Mutating a minibinder against a transposase homeodomain protein

The surface this binder covers is formed by two helices, a loop rich in arginine and a neighbouring patch of strand, with hydrophobic side chains lying among charged ones. It belongs to a transposase TnpC homeodomain domain-containing protein from a Verrucomicrobiota bacterium. The binder has 64 residues and meets it with two helices. Every structure and binding outcome described here is a computational prediction, not a measurement.

Target sequence: MPNKIEQLAAQREALLAQLQSIERLRRGSLSRQTYAKKAAGQERHQGPCFVLQGFHQGKKFSQRVPADQSQQVQQQVNNFKRFEDLADQCVTVTDQITQLAEGQTGSKKNSSRRRSKPGALREPRSS

Starting binder: MSRMSEVTKRLKQIKKEYKEEIDDALDELDEEAKKEGGADALDEKIAKLIKQLAEAFKEVLKKS

Predicted structure:
Amino acid sequence: MPNKIEQLAAQREALLAQLQSIERLRRGSLSRQTYAKKAAGQERHQGPCFVLQGFHQGKKFSQRVPADQSQQVQQQVNNFKRFEDLADQCVTVTDQITQLAEGQTGSKKNSSRRRSKPGALREPRSS
Amino acid sequence: MSRMSEVTKRLKQIKKEYKEEIDDALDELDEEAKKEGGADALDEKIAKLIKQLAEAFKEVLKKS
């Protein structure tokens, strides 16, 4: 039965493998737009149009995406968030492993285990 | 253990450095997408940077 550190290390290896699988990414968000066009007093809807939009360094960008590419572009947008999440999770899991490893090496501040052991103090504790 | 804290610090720095290079490549991709044939090379560069980030993480983790 793997301990917590081994479980986290296995999780980290999976995160690294997923990170390496990302081949394409794009910033922004893809939206499906229809817009109303009024002609002769009638409202008509045209579309759908797909538009990739976002901000980078305070600058707005907008780009039309052909409908037959929209699914691929959506996946690339999802990959950008996925890339950020995976990289952040690798750091977070490593920090968790570090904290647990410090506890396993006998940190002096982890004295609650000793206090739950009944009546075992036959020698004086130095601290 | 300060060495274990150093590992986390190293990973954060590596993430920051590669994220900056990926953002720069994405800026170039936005400009090159308006030209014929430029976007594929930048997509390959971005994929390579992501793989290099993962390899850099692994290298730091081996030493810990």

Each candidate is made by mutating the incumbent, the best design so far, and is compared with it. Mutations always refer to the binder.

1. Q: What does K51P+K58S do in the second helix? A: The modelled interaction gets much weaker. Binder K58 lies against target L16 and hydrogen-bonds to target Q20, whereas serine only grazes L16. Position 51 makes little contact either way, but proline may distort the helix, and binder L53 loses its contact with target L19. Either mutation could be responsible.

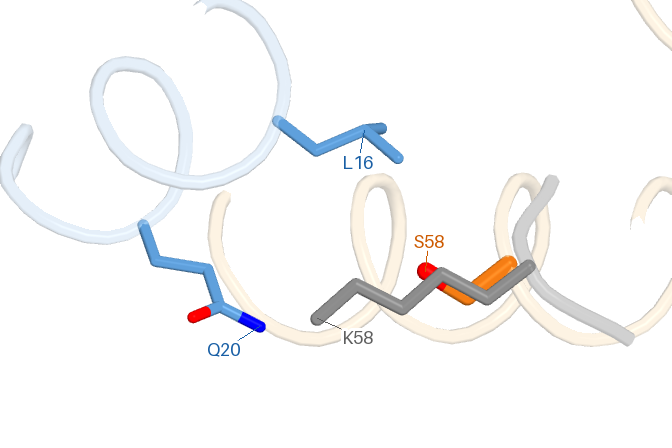
K58S beside target L16 and Q20, with the old side chain gray, the new one orange and target residues blue. Each close-up shows one of several predicted models, with close polar atoms joined by dashes; the text counts only contacts that most of the models share.

2. Q: How does I50H+K51L, in the same helix, compare? A: It scores far below the incumbent, and no reliable bound arrangement emerges. Binder I50 normally sits among target L19, I22, L25 and F83, while K51 only brushes the target. A polar histidine in that hydrophobic cluster is the likelier cause, though it is not tested alone.

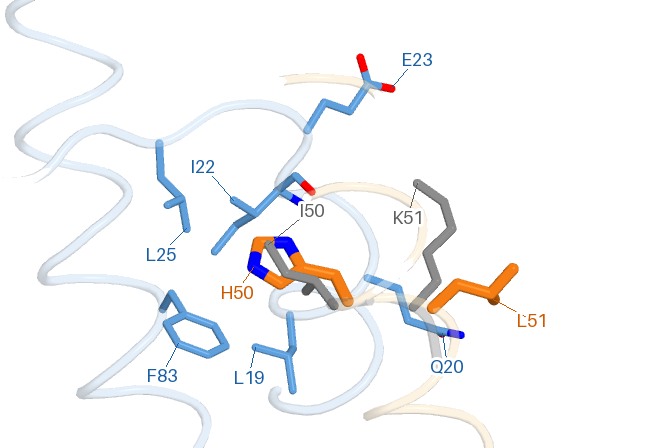
I50H+K51L laid onto the earlier design's pose, near target L19, I22, L25 and F83.

3. Q: What follows from K15E+L61G, one mutation in each helix? A: Predicted affinity falls. Binder K15 forms a salt bridge with target D88; glutamate still rests on target A87 but brings like charges together. Glycine gives up most of binder L61's contact with target R12. Contacts shift along the first helix too, and binder K19 loses its salt bridge to target E84. The two mutations' effects cannot be separated.

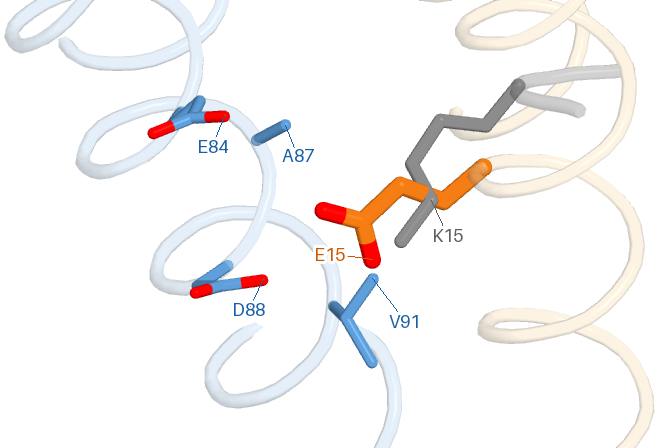
K15E with target E84, A87, D88 and V91.

4. Q: What happens with K19N in the first helix? A: This candidate is a far poorer predicted binder. The lysine lies along target F83 and E84 and pairs its charge with E84, while asparagine hardly reaches F83. The site appears to need the length and positive charge that lysine supplies together.

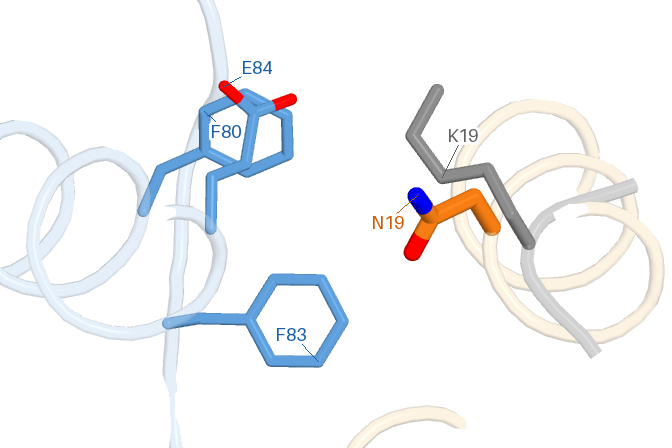
K19N with target F80, F83 and E84.

5. Q: Does K51R change anything? A: Predicted affinity is about the same, so the incumbent stays. Arginine settles against target Q20, which the lysine only skims, and binder L11 gains a contact with target V91. Added contacts need not make a better design.

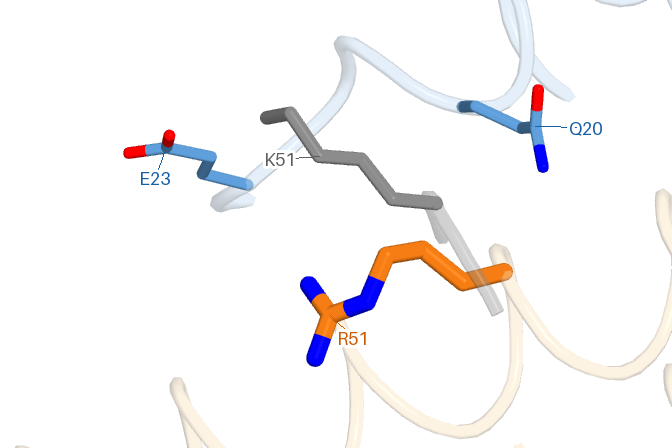
K51R with target Q20 and E23.

6. Q: How does L61P fare near the end of the second helix? A: The modelled interaction gets weaker. Proline keeps the leucine's contact with target R12 and adds target T94, and new contacts appear elsewhere, so the contacts do not explain the decline. Proline lacks the backbone NH used in helical hydrogen bonding and may unsettle the last turn.

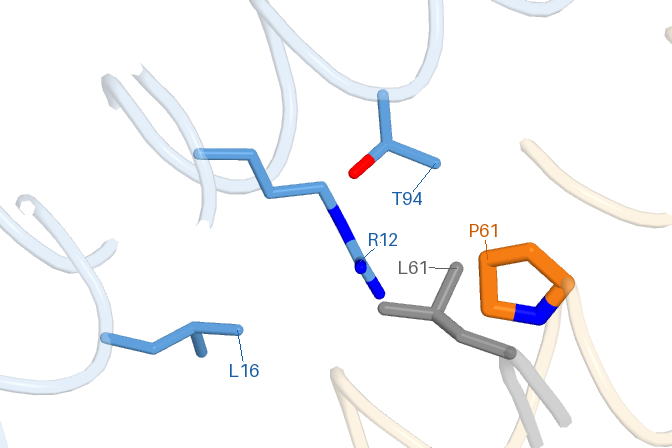
L61P with target R12, L16 and T94.

7. Q: What is the effect of K15D? A: The candidate scores far below the incumbent and cannot be placed on the target with confidence. Aspartate replaces a lysine that rests on target A87 and pairs with target D88. As with the earlier glutamate, an acid probably suits this acidic spot badly, and here the mutation acts alone.

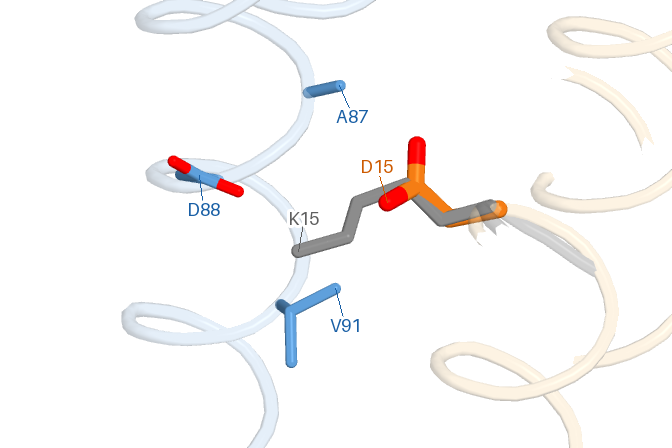
K15D laid onto the earlier design's pose, near target A87, D88 and V91.

8. Q: What comes of T8V+A47K, spanning both helices? A: Predicted affinity rises, and this candidate becomes the incumbent. Binder T8 only brushes the target helix, whereas valine, similar in shape but nonpolar, fits against target T94 and D95. Lysine at 47 keeps the alanine's contact with target E23 and puts a positive charge near that acid. Both are plausible gains, and both are carried forward without either being isolated.

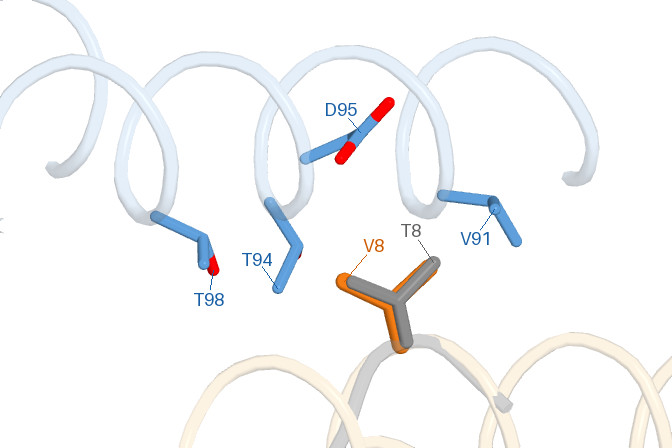
T8V with target V91, T94, D95 and T98.

9. Q: Where does D27T+K51R leave the design? A: It scores about level with the incumbent and is not kept. Binder D27 forms a salt bridge with target R27 and a hydrogen bond with target H56; threonine hydrogen-bonds to both. Position 51 still only grazes target Q20. Hydrogen bonding may be enough at 27, perhaps because binder D23 and D30 also offer charge to that arginine.

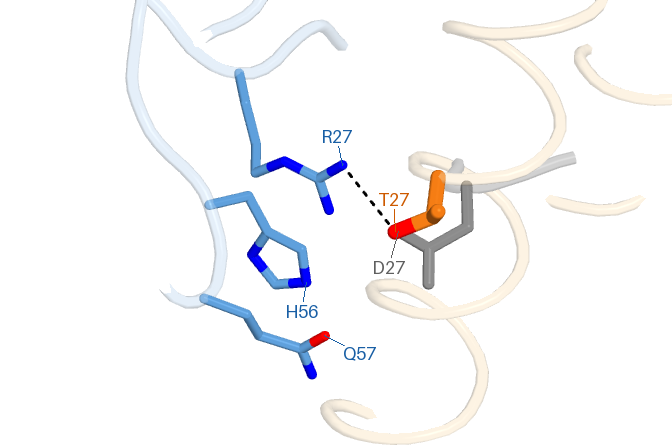
D27T with target R27, H56 and Q57.

10. Q: And D27E+K47L? A: The modelled interaction gets much weaker. Glutamate keeps the contacts with target H56 but loses the salt bridge to target R27. Leucine still touches target E23 but has no charge to complement it. Binder L26 also loses its contact with target R27, and binder K58 its hydrogen bond to target Q20. Since threonine at 27 manages without the salt bridge, suspicion falls on K47L or on glutamate's extra length.

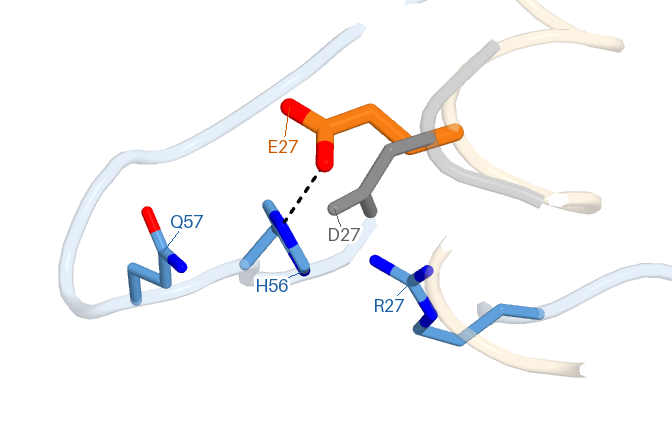
D27E with target R27, H56 and Q57.

11. Q: What does K34I do in the loop between the helices? A: Predicted binding hardly moves, and the mutation is dropped. The lysine has no lasting contact with the target, and isoleucine only skims target F61, probably too lightly for its hydrophobic surface to count.

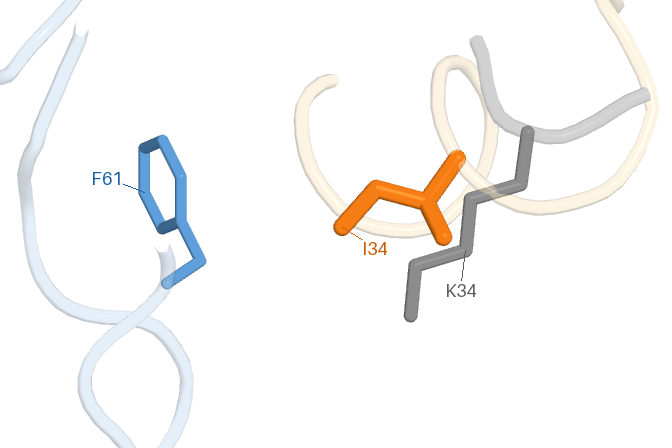
K34I with target F61.

12. Q: What about D30E, late in the first helix? A: This is a better predicted binder and the new incumbent. Glutamate keeps the aspartate's salt bridge with target R27 and also lies against target F61. Elsewhere, binder K19 gains contact with target F83, while binder D23 loses a backbone hydrogen bond to target R27. The extra methylene seems to add packing without sacrificing the charge pair.

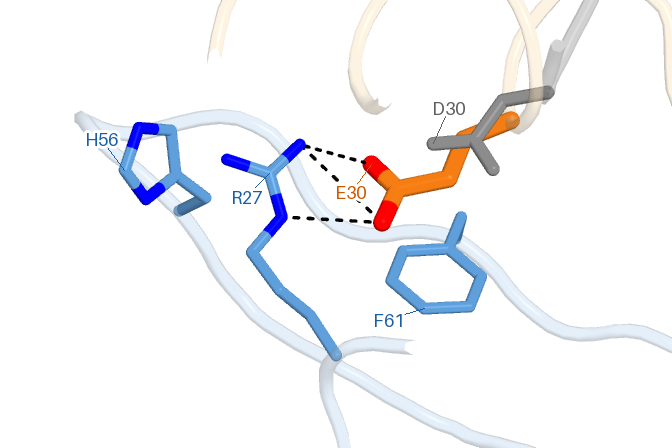
D30E with target R27, H56 and F61.

13. Q: How does K12R+D43S turn out? A: Predicted affinity falls. Arginine at 12 rests on target V91 just as lysine does. Binder D43, however, forms salt bridges with target R24 and R26, and serine offers only a hydrogen bond to R24. Binder D23 also loses contact with target H56. The missing negative charge is the likelier cause, although the mutations come together.

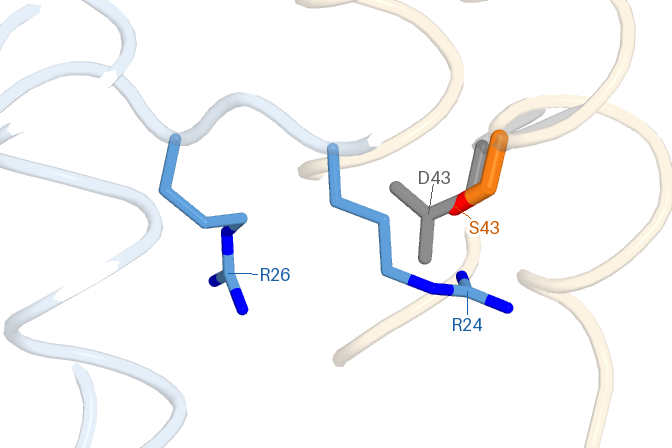
D43S with target R24 and R26.

14. Q: Does S5R, early in the first helix, make a difference? A: The candidate scores about the same as the incumbent and is set aside. Serine scarcely meets target T98 and E102, while arginine lies against E102 and forms a salt bridge with it. At the edge of the interface, water may compete away much of that benefit.

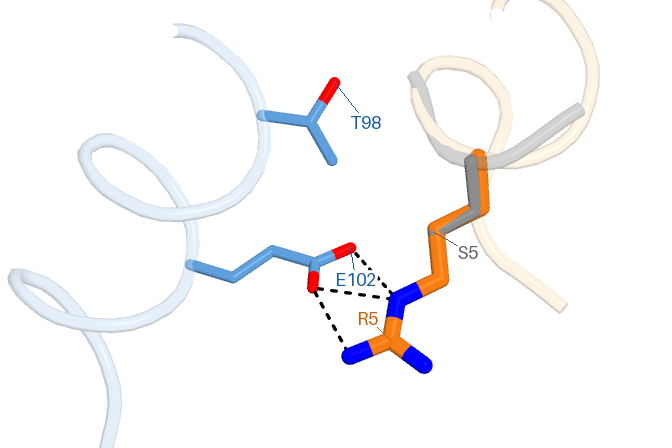
S5R with target T98 and E102.

15. Q: What results from V8I+K12P in the first helix? A: It is a far poorer predicted binder, with no dependable placement on the target. In the incumbent, V8 rests on target T94 and D95, and K12 on target V91. Proline in mid-helix probably disrupts this stretch, so the candidate says little about isoleucine at 8.

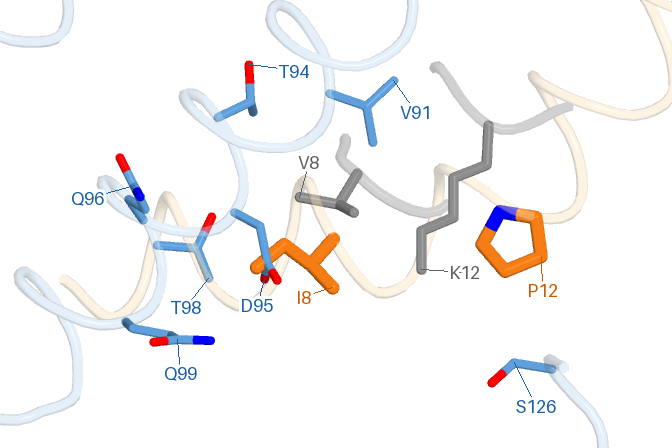
V8I+K12P laid onto the earlier design's pose, near target V91, T94, D95 and T98.

16. Q: What does S2K do at the binder's N-terminus? A: The modelled interaction is essentially unchanged, and the incumbent stands. Serine hydrogen-bonds to target E102, whereas lysine makes no steady contact despite its complementary charge. That terminal hydrogen bond appears dispensable.

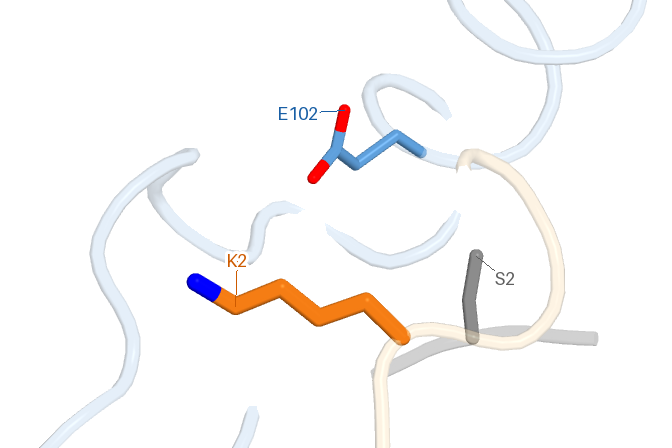
S2K with target E102.

17. Q: How does K51T compare? A: Predicted affinity holds about steady, so lysine is retained. Both side chains only graze target Q20. Together with the arginine result, this suggests that position 51 contributes little to the interface.

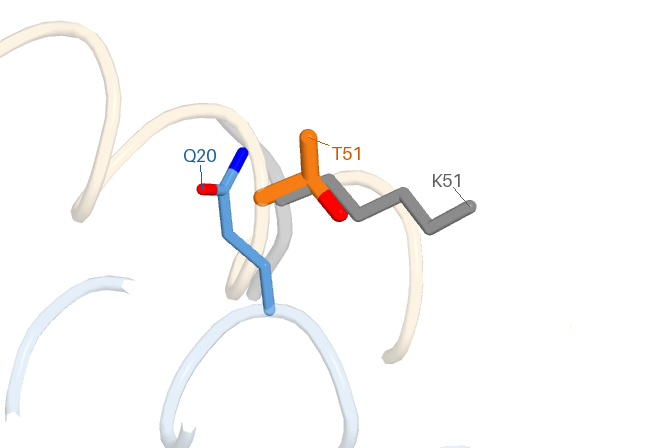
K51T with target Q20.

The best design overall is candidate 12, which carries T8V+A47K+D30E. It is a far better predicted binder than the starting design, and its interface is modelled with confidence. In this complex, binder K47 forms a salt bridge with target E23.

Final binder: MSRMSEVVKRLKQIKKEYKEEIDDALDELEEEAKKEGGADALDEKIKKLIKQLAEAFKEVLKKS

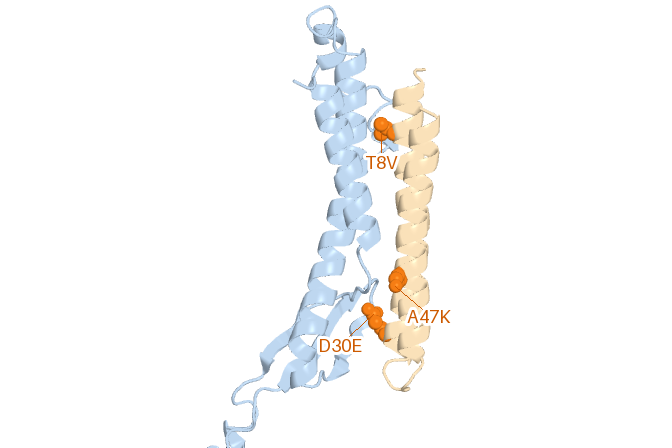
The whole final complex, with the target pale blue, the binder pale orange and the side chains that differ from the start as orange spheres.

What does this target want from a binder? The predictions favor a hydrophobic centre flanked by matched charges. Binder I50 sits among target L19, I22, L25 and F83, supported by binder I22, L26, I46, L53 and F57, although those five are never mutated here. Binder K58 and L61 extend the contact to target L16, Q20 and R12, and valine at 8 appears to suit the surface by target T94 and D95.

Facing the target's acids, the predictions favor long, positive side chains: binder K15 for target D88, binder K19 for target E84 and, less certainly, binder K47 for target E23. Facing the arginine-rich loop, they favor acids: probably binder D43 for target R24 and R26, and at 30 a glutamate, which reaches both target R27 and F61.

They argue against an acid at binder position 15, a short neutral residue at 19 and proline in either helix, and more tentatively against a polar residue at 50. The mutations tried at binder positions 2, 5 and 34 make little predicted difference, as do arginine and threonine at 51.